Target, DUF1292 domain-containing protein (the sequence may be one domain of it): MTEGHLRILGFEKETDESDESNPFYYYILDVTPGLSFITQPSDEVENGEWTVEMFEVAEIKIKDFKELSTLLEILNKNKDE

Starting binder, a nanobody, with residues numbered sequentially along the chain shown: EVQLVESGGGLVQPGGSLRLSCAASGYTSGLFRTGWYRQAPGKGREFVAAIYYGGYTRYADSVKGRFTISRDNSKNTVYLQMNSLRAEDTAVYYCAASRLGSGGYDYWGQGTQVTVSS

The two are predicted to dock like this:
């Protein structure tokens, strides 16, 4: 999926400047405490294709915008407020 | 709520090696990155290396090829293997960690002295 897709889904860009000479960024989406999605670092993205991982559950990887959109709808509909 | 304890510093000759350890305790779930900074006398604190939740690593240009950062999740410990040490590597080395989305490093150790001298 593209950066445009990530923004549509509500992902926020985070910049890492730990090494000020070599900054990078990634995207985060917090669904609820303890359930967040993240992307790979911007300098690990190949051919403009972003992959979304479930934080602390790296085995869950999502590349497809429609699949992630559907998943997020299900999660947001069924989470306690 | 997270405590970081560095160890492994000391005095070593140029060309020698040291292994620094950063042991994390407390509520360590959700740590996104753990890294090393160093501060030489009269200088600002500078980035050395970091390891991220997904296993991605970053190195300052001055240490690439000489230093290796690694993690043992079973011990909640991050290591910095320092090889081919030089006088300019003399500094206090600080371990630091952050949670996902914090924008900065939230937790700092007290530091360990590394001295490279003939």
């Amino acid at each position: 999926m593209t950066e445009g897709h990530l923004r549509i889904l509500g992902f926020e860009k985070e910049t890492d400047e730990s090494d000020e000479s070599n900054p990078f960024y990634y995207y985060i989406l917090d669904v609820t405490p303890g359930l967040s999605f993240i992307t790979q670092p911007s300098d690990e993205v190949e051919n403009g294709e972003w992959t979304v991982e479930m934080f602390e559950v790296a085995e869950i990887k999502i590349k497809d915008f429609k699949e992630l959109s559907t998943l997020l709808e299900i999660l947001n509909k069924n989470k306690d407020e | 709520e997270v405590q970081l304890v560095e160890s492994g510093g000391g005095l070593v000759q140029p060309g020698g090696s040291l292994r620094l350890s950063c042991a994390a305790s407390g509520y360590t779930s959700g740590l996104f990155r753990t890294g090393w900074y160093r501060q030489a006398p009269g200088k600002g604190r500078e980035f050395v290396a970091a390891i991220y939740y997904g296993g991605y690593t970053r190195y300052a240009d001055s240490v690439k090829g000489r230093f290796t950062i690694s993690r043992d999740n079973s011990k909640n410990t991050v290591y910095l293997q320092m090889n081919s040490l030089r006088a300019e590597d003399t500094a206090v080395y600080y371990c630091a960690a952050s949670r996902l989305g914090s924008g900065g490093y939230d937790y700092w150790g007290q530091g360990t002295q590394v001295t490279v001298s003939s």

All structures and all effects on binding described here are computed predictions; none has been measured.

### Variant 1: S29R, F32M, R33Y

For the S29R, F32M, R33Y variant, predicted affinity for the target falls far below that of the template, here the starting design, which is kept. All three substitutions lie in the binder's CDR1. R29 replaces a hydrogen bond to the target's E56 with a salt bridge, and M32 still packs on the target's Y26 while adding I38. At position 33, however, the arginine's salt bridge with the target's D16 becomes only a hydrogen bond from tyrosine. Losing that charge pairing may be the main cost, though the three changes cannot be separated.

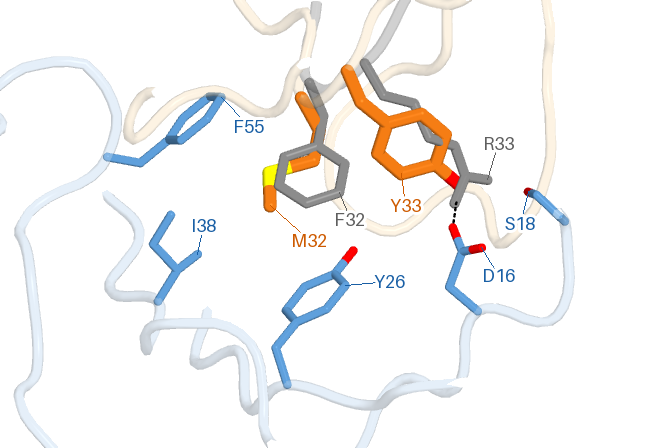
Close-up of F32M and R33Y, with the old side chains gray, the new ones orange and the target's D16, S18, Y26, I38 and F55 blue. Only one of the repeated predictions is pictured each time, with dashes for its possible hydrogen bonds; the text counts only contacts that most of the models share.

### Variant 2: Y52R, Y56L, L100K

Summary for Y52R, Y56L, L100K: a predicted setback, and a large one, so the starting design remains the template. In CDR2, the binder's Y52 hydrogen-bonds to the target's D16 and packs on D16 and F24, while Y56 packs on P41 and E44. In CDR3, L100 sits against the target's I28, I38 and F55. None of the three replacements is placed reliably by the model, so their new contacts cannot be read. A charged lysine is a poor match for the greasy surroundings of position 100, which may contribute, but the blame cannot be divided.

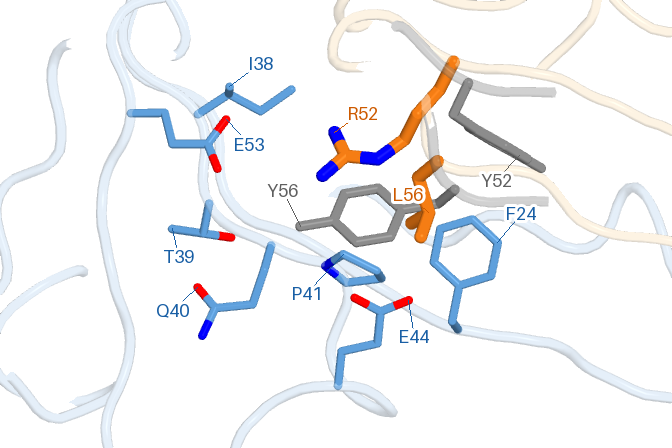
Close-up of Y52R and Y56L near the target's F24, I38, T39, Q40, P41, E44 and E53.

### Variant 3: R58E

Following R58E, predicted binding to the target is greatly reduced relative to the template, which stays unchanged. The binder's R58, in CDR2, packs on the target's F24 and forms a salt bridge with D43, on a helix. The model finds no dependable position for E58. The likely reason is charge: glutamate is negative, as is D43, so an attraction is replaced by a probable repulsion.

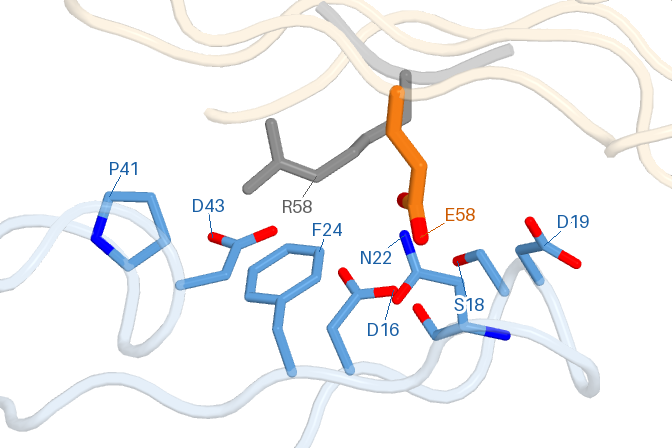
Close-up of R58E near the target's D16, S18, D19, N22, F24, P41 and D43.

### Variant 4: Y53W, L100I, G101R

For the Y53W, L100I, G101R variant, predicted affinity for the target relative to the template rises plainly. All three substitutions are carried forward.

In CDR2, the binder's Y53 packs on the target's F55 and E56; W53 instead spreads over Y26, I38, Q40, P41 and F55, and its hydrogen bond moves from the backbone of E56 to that of T39. In CDR3, I100 keeps I28 and F55 but gives up I38. Next to it, G101 has almost no contact, whereas R101 forms salt bridges with the target's E12, E14 and D30. New opposite-charge pairs probably help, but this variant alone cannot say how much each substitution adds.

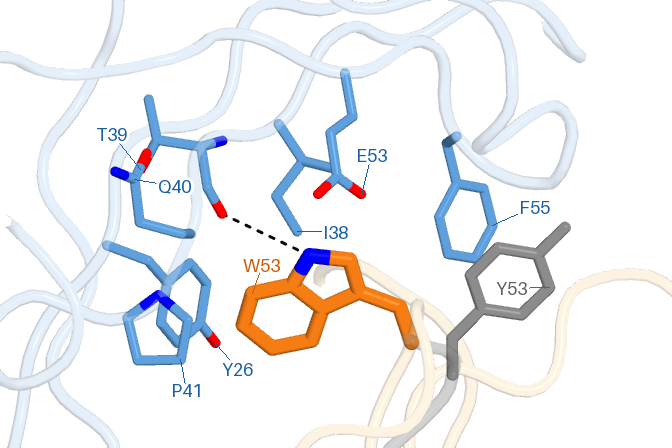
Close-up of Y53W near the target's Y26, I38, T39, Q40, P41, E53 and F55.

### Variant 5: F32R, W53H, Y56P

Summary for F32R, W53H, Y56P: a predicted setback against the new template, which is retained. The binder's R32 gains a salt bridge with the target's D16 and still packs on Y26 and I38. H53 keeps I38 and F55 but loses Y26, Q40 and P41, picking up hydrogen bonds to E53 and the backbone of E56. P56 drops nearly everything Y56 held: packing on Q40, P41 and E44, and a hydrogen bond to E53. The reduced aromatic surface in CDR2 may outweigh the added polar contacts, though no single substitution can be held responsible.

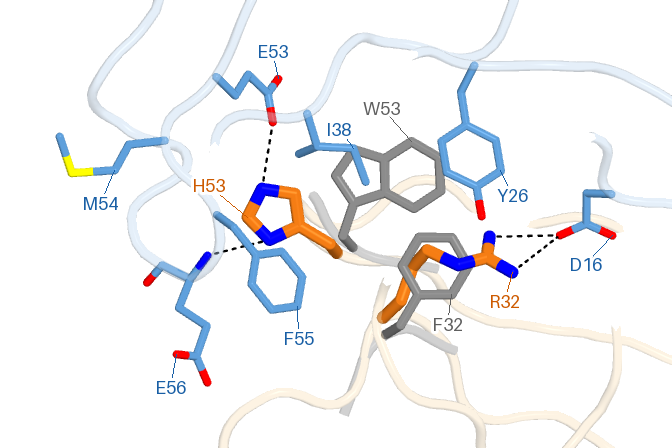
Close-up of F32R and W53H near the target's D16, Y26, I38, E53, M54, F55 and E56.

### Variant 6: F32I, G54R, R58N

Following F32I, G54R, R58N, predicted binding to the target is reduced, and the template from variant 4 stands. The binder's I32 keeps F32's packing on the target's Y26 and I38 and adds F55. R54 gains a salt bridge with E53 where glycine had no steady contact. N58, by contrast, loses R58's salt bridges with D43 and E44 and hardly meets the target. Y56 shifts to hydrogen-bond to D43, without restoring the lost charge pairing. That loss is a plausible cause, but the substitutions came together.

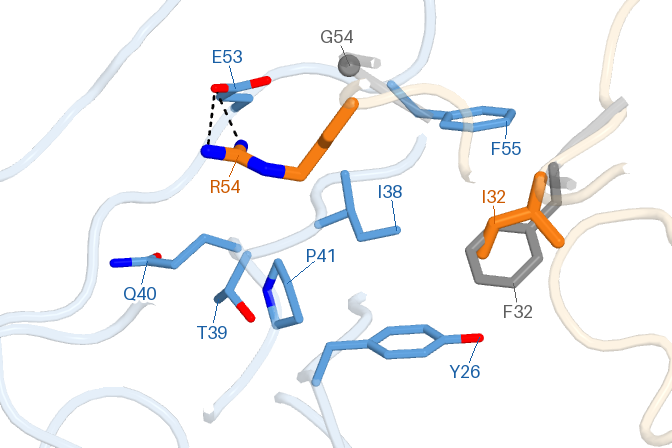
Close-up of F32I and G54R near the target's Y26, I38, T39, Q40, P41, E53 and F55.

### Variant 7: R101W

For the R101W variant, predicted affinity for the target relative to the template falls, so R101 stays. This substitution stands alone. The binder's R101 has salt bridges with the target's E12, E14 and D30; W101 packs on I28 and D30 but pairs with none of the acids. The inference is that a positive charge suits this acidic patch better than a large, uncharged aromatic ring.

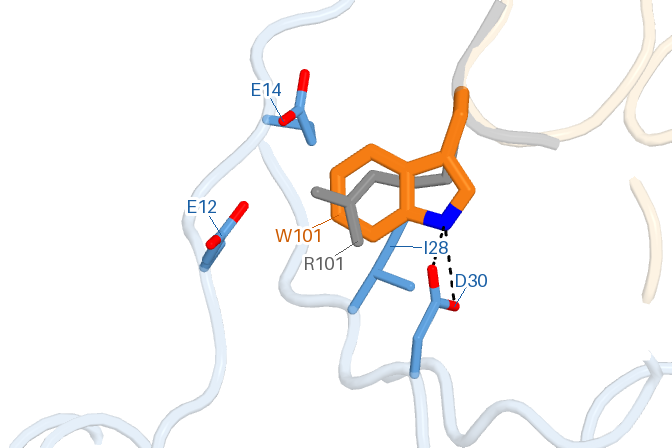
Close-up of R101W near the target's E12, E14, I28 and D30.

### Variant 8: Y52F

Summary for Y52F: a predicted setback, leaving Y52 in the template. Phenylalanine lacks tyrosine's hydroxyl, and the binder's hydrogen bond to the target's D16 disappears. F52 still packs on F24 and now touches P41, but no longer D16. Elsewhere, F47 and Y105 lose contacts with the target's S18. With several contacts changing at once, the missing hydroxyl cannot be named as the sole cause.

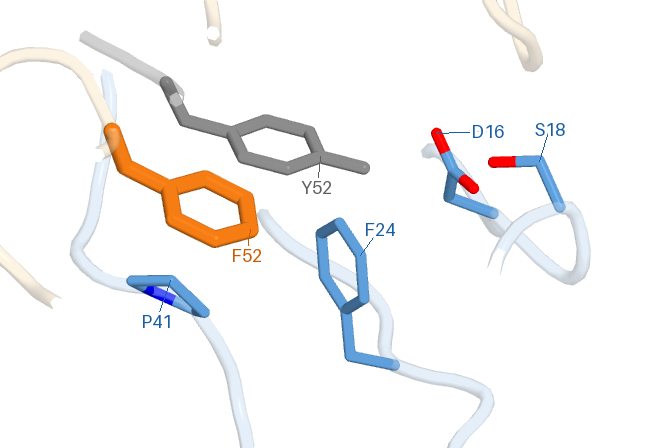
Close-up of Y52F near the target's D16, S18, F24 and P41.

### Variant 9: Y59K, I100M, Y105L

Following Y59K, I100M, Y105L, predicted binding to the target is reduced, and the template does not change. At the binder's position 59, tyrosine and lysine alike only graze the target's D19. M100 keeps I100's packing on I28 and F55. The clearest local change is in CDR3, where Y105 packs on and hydrogen-bonds to the target's S18, while L105 has no steady contact. Leucine's side chain cannot hydrogen-bond, which may explain part of the loss, but the three substitutions are not isolated.

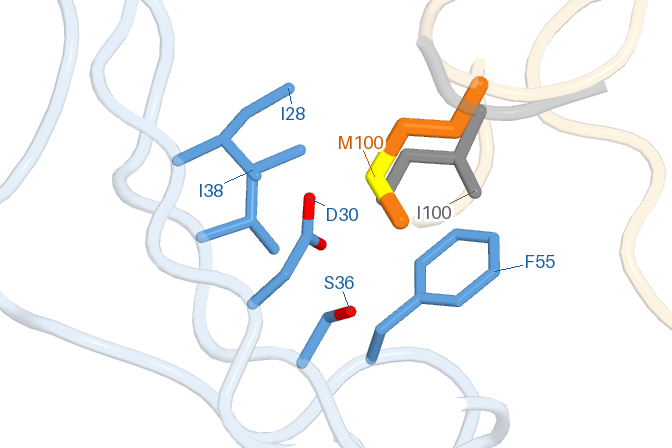
Close-up of I100M near the target's I28, D30, S36, I38 and F55.

### Variant 10: R58Q

For the R58Q variant, predicted affinity for the target falls far below the template's, and R58 is kept. The binder's Q58 hydrogen-bonds to the target's N22 and D43, so the position is not left empty. What disappears is R58's packing on F24 and P41 and its salt bridges with D43 and E44. Glutamine is polar but uncharged, and the likely lesson is that hydrogen bonds alone do not replace the positive charge here.

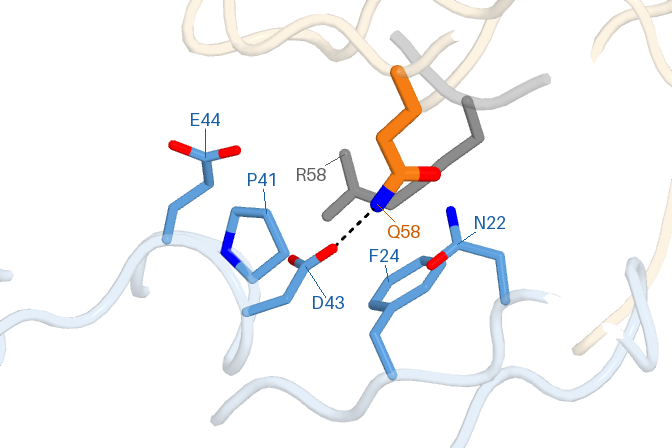
Close-up of R58Q near the target's N22, F24, P41, D43 and E44.

### Variant 11: Y52P

Summary for Y52P: a large predicted setback, with Y52 retained. The binder's tyrosine packs on the target's D16 and F24 and hydrogen-bonds to D16; P52 has no steady contact with the target. Proline offers neither an aromatic ring nor a side-chain hydrogen bond, so losing both kinds of contact probably accounts for much of the drop.

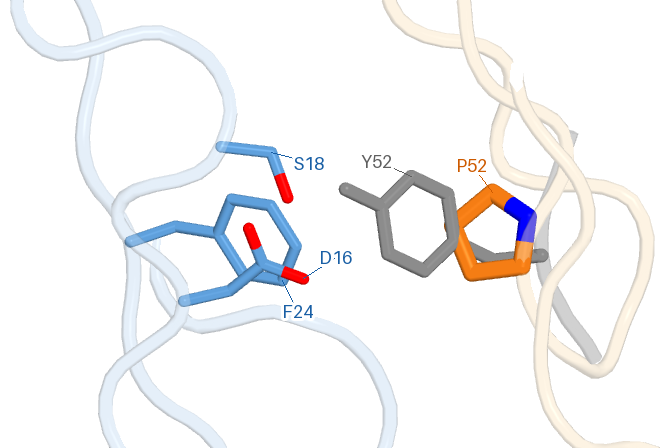
Close-up of Y52P near the target's D16, S18 and F24.

### Variant 12: W53Y

Following W53Y, predicted binding to the target is about unaltered, and the template keeps W53. The binder's Y53 still packs on the target's I38 and F55 and hydrogen-bonds to the backbone of T39, though it gives up Y26, Q40 and P41. Tyrosine is smaller than tryptophan but also aromatic, and the contacts it preserves may be enough.

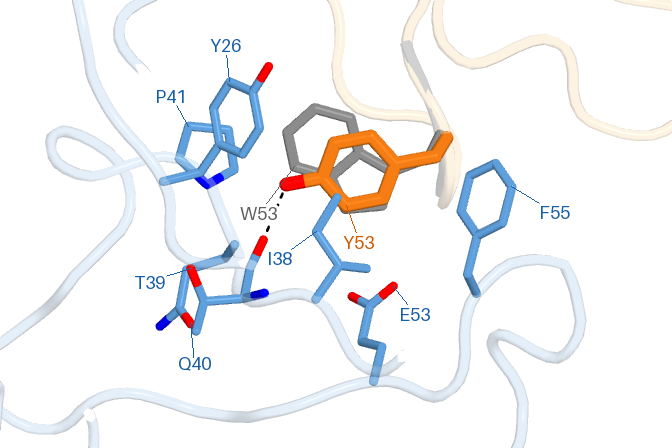
Close-up of W53Y near the target's Y26, I38, T39, Q40, P41, E53 and F55.

### Variant 13: F32I, W53Y, R58N

For the F32I, W53Y, R58N variant, predicted affinity for the target falls far below the template's, which again stays. The binder's I32 holds its packing on the target's Y26 and I38, but the binding pose shifts. Y53 now sits against F55, E56 and A58, and N58 has only a hydrogen bond to N22 in place of salt bridges with D43 and E44. R33 also loses its salt bridge with D16. Since W53Y alone is nearly neutral, it is unlikely to explain the drop by itself; the lost charge pairing is a better candidate, but not a proven one.

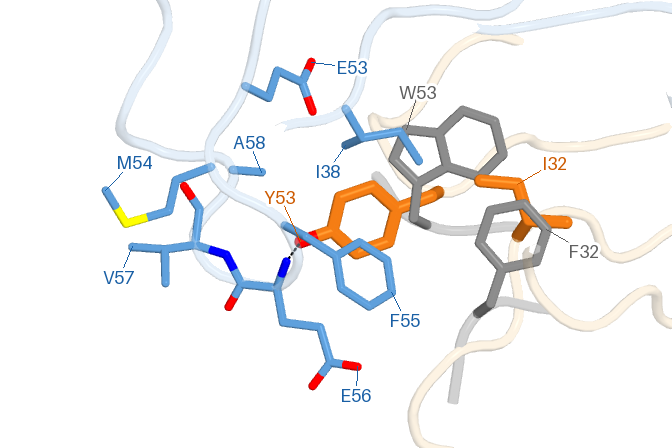
Close-up of F32I and W53Y near the target's I38, E53, M54, F55, E56, V57 and A58.

### Variant 14: R101K

Summary for R101K: a roughly neutral change by prediction, so the template retains R101. The binder's K101 keeps salt bridges with the target's E12 and D30 and packing on I28, losing only the contacts with E14. Lysine carries the same positive charge as arginine, which probably explains why it is tolerated where tryptophan is not.

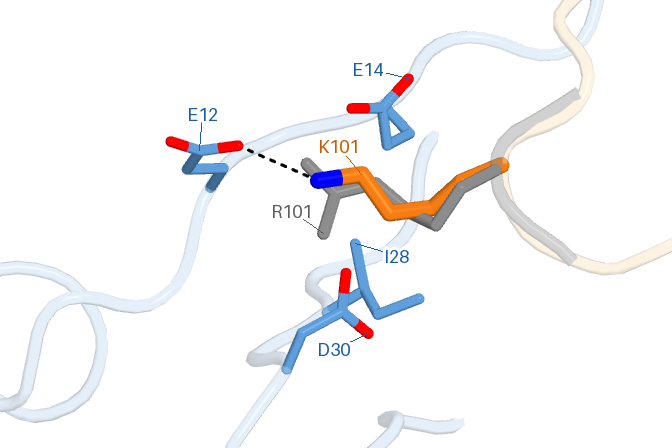
Close-up of R101K near the target's E12, E14, I28 and D30.

### Variant 15: F32I

Following F32I, predicted binding to the target is enhanced, and I32 enters the template. The binder's isoleucine packs on the same target residues as phenylalanine, Y26 and I38, while Y56 loses its hydrogen bond to E53. These contacts do not explain the gain. Because the substitution is tested alone, it does show that F32I was not in itself the fault in variants 6 and 13.

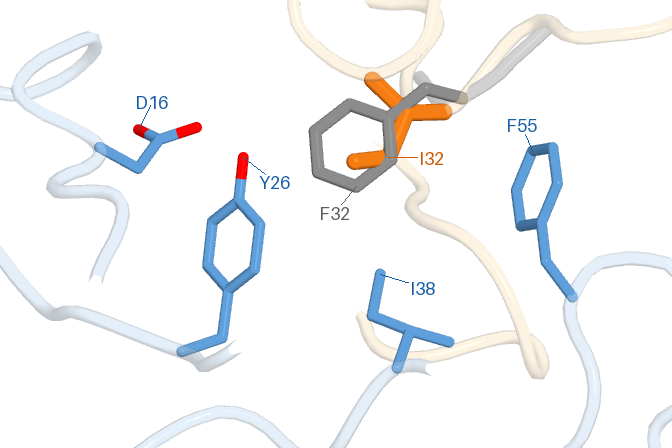
Close-up of F32I near the target's D16, Y26, I38 and F55.

### Variant 16: G30N

For the G30N variant, predicted affinity for the target relative to the template stays about level, and G30 is kept. In CDR1, the binder's residue 30 hydrogen-bonds to the target's E56 through its backbone, and N30 does the same. The neighboring S29 loses its own hydrogen bond to E56. The preserved backbone contact may be why the new side chain matters little.

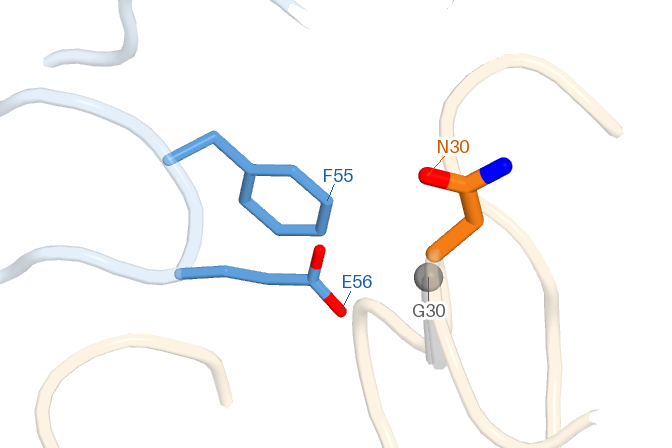
Close-up of G30N near the target's F55 and E56.

### Variant 17: Y52F

Summary for Y52F, now tested alongside I32: a predicted improvement, and F52 joins the template. The hydrogen bond to the target's D16 is lost, as in variant 8, but this time the binder's F52 still packs on both D16 and F24, and the contacts with S18 survive. R33 gains a hydrogen bond to Y26, and W53 adds packing on F24. The better-preserved surroundings may explain the different result; the effect of this substitution evidently depends on its context.

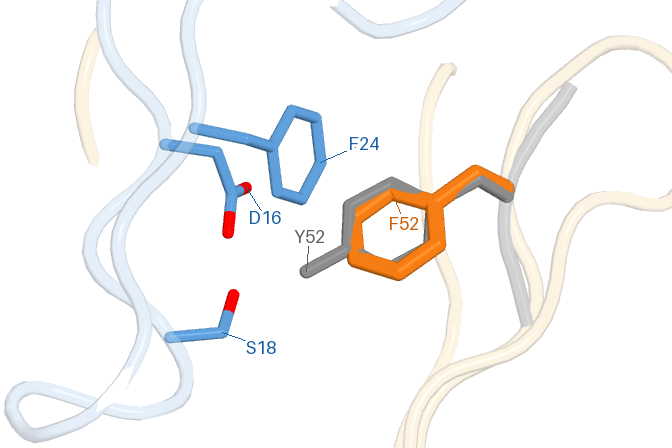
Close-up of Y52F near the target's D16, S18 and F24.

### Variant 18: R33P

Following R33P, predicted binding to the target is greatly reduced, and R33 remains. The binder's arginine has a salt bridge with the target's D16 and a hydrogen bond to Y26; P33 makes only slight contact with D16. Nearby, I32 loses its packing on Y26 and I38. Proline has no charge to offer D16, the most likely reason for the drop.

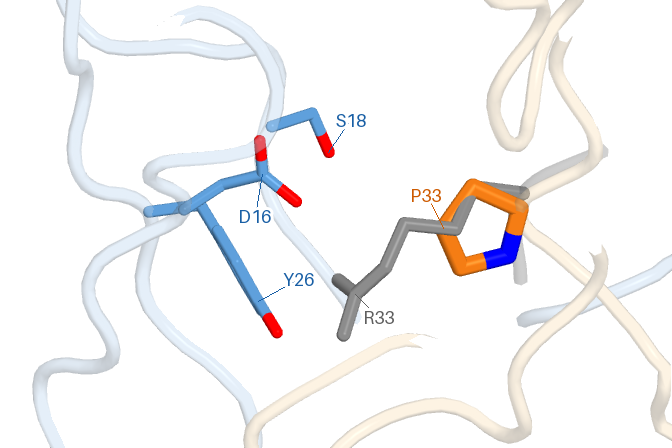
Close-up of R33P near the target's D16, S18 and Y26.

### What this target wants from a binder

The best design overall is the template from variant 17, carrying F32I, Y52F, Y53W, L100I and G101R. Its predicted binding is far better than the starting design's.

Final binder: EVQLVESGGGLVQPGGSLRLSCAASGYTSGLIRTGWYRQAPGKGREFVAAIFWGGYTRYADSVKGRFTISRDNSKNTVYLQMNSLRAEDTAVYYCAASRIRSGGYDYWGQGTQVTVSS

The predictions favor a binder that sets positive charges against the target's acids and hydrophobic side chains against its exposed greasy surface. R58, facing D43 and E44, appears least replaceable: glutamate and glutamine each cost heavily alone, and asparagine appears only in losing combinations. R33, facing D16, also looks important; proline is very costly there, and tyrosine fails in company. Position 101 wants a positive charge near E12, E14 and D30, with lysine about as good as arginine.

Position 53 favors a large aromatic residue against I38 and F55, with tryptophan and tyrosine nearly equal. Position 52 also favors an aromatic ring beside F24; phenylalanine beats tyrosine only once I32 is present, and proline is poor. Isoleucine is the best residue tried at 32, for reasons the contacts leave open. At 100, a hydrophobic side chain suits I28 and F55, though its substitutions were never tested alone. The same doubt applies to keeping tyrosine at 56 and 105.

What to avoid, on these predictions, is a negative or neutral side chain at 58, the loss of charge at 33 or 101, and proline at 33 or 52.

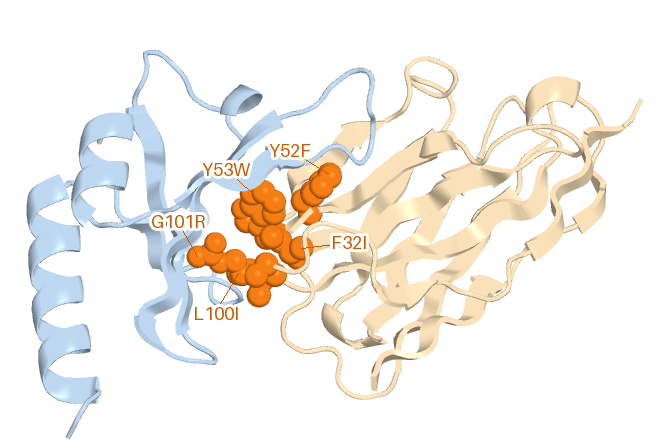
The whole final complex, with the target pale blue, the binder pale orange and the side chains that differ from the start shown as orange spheres.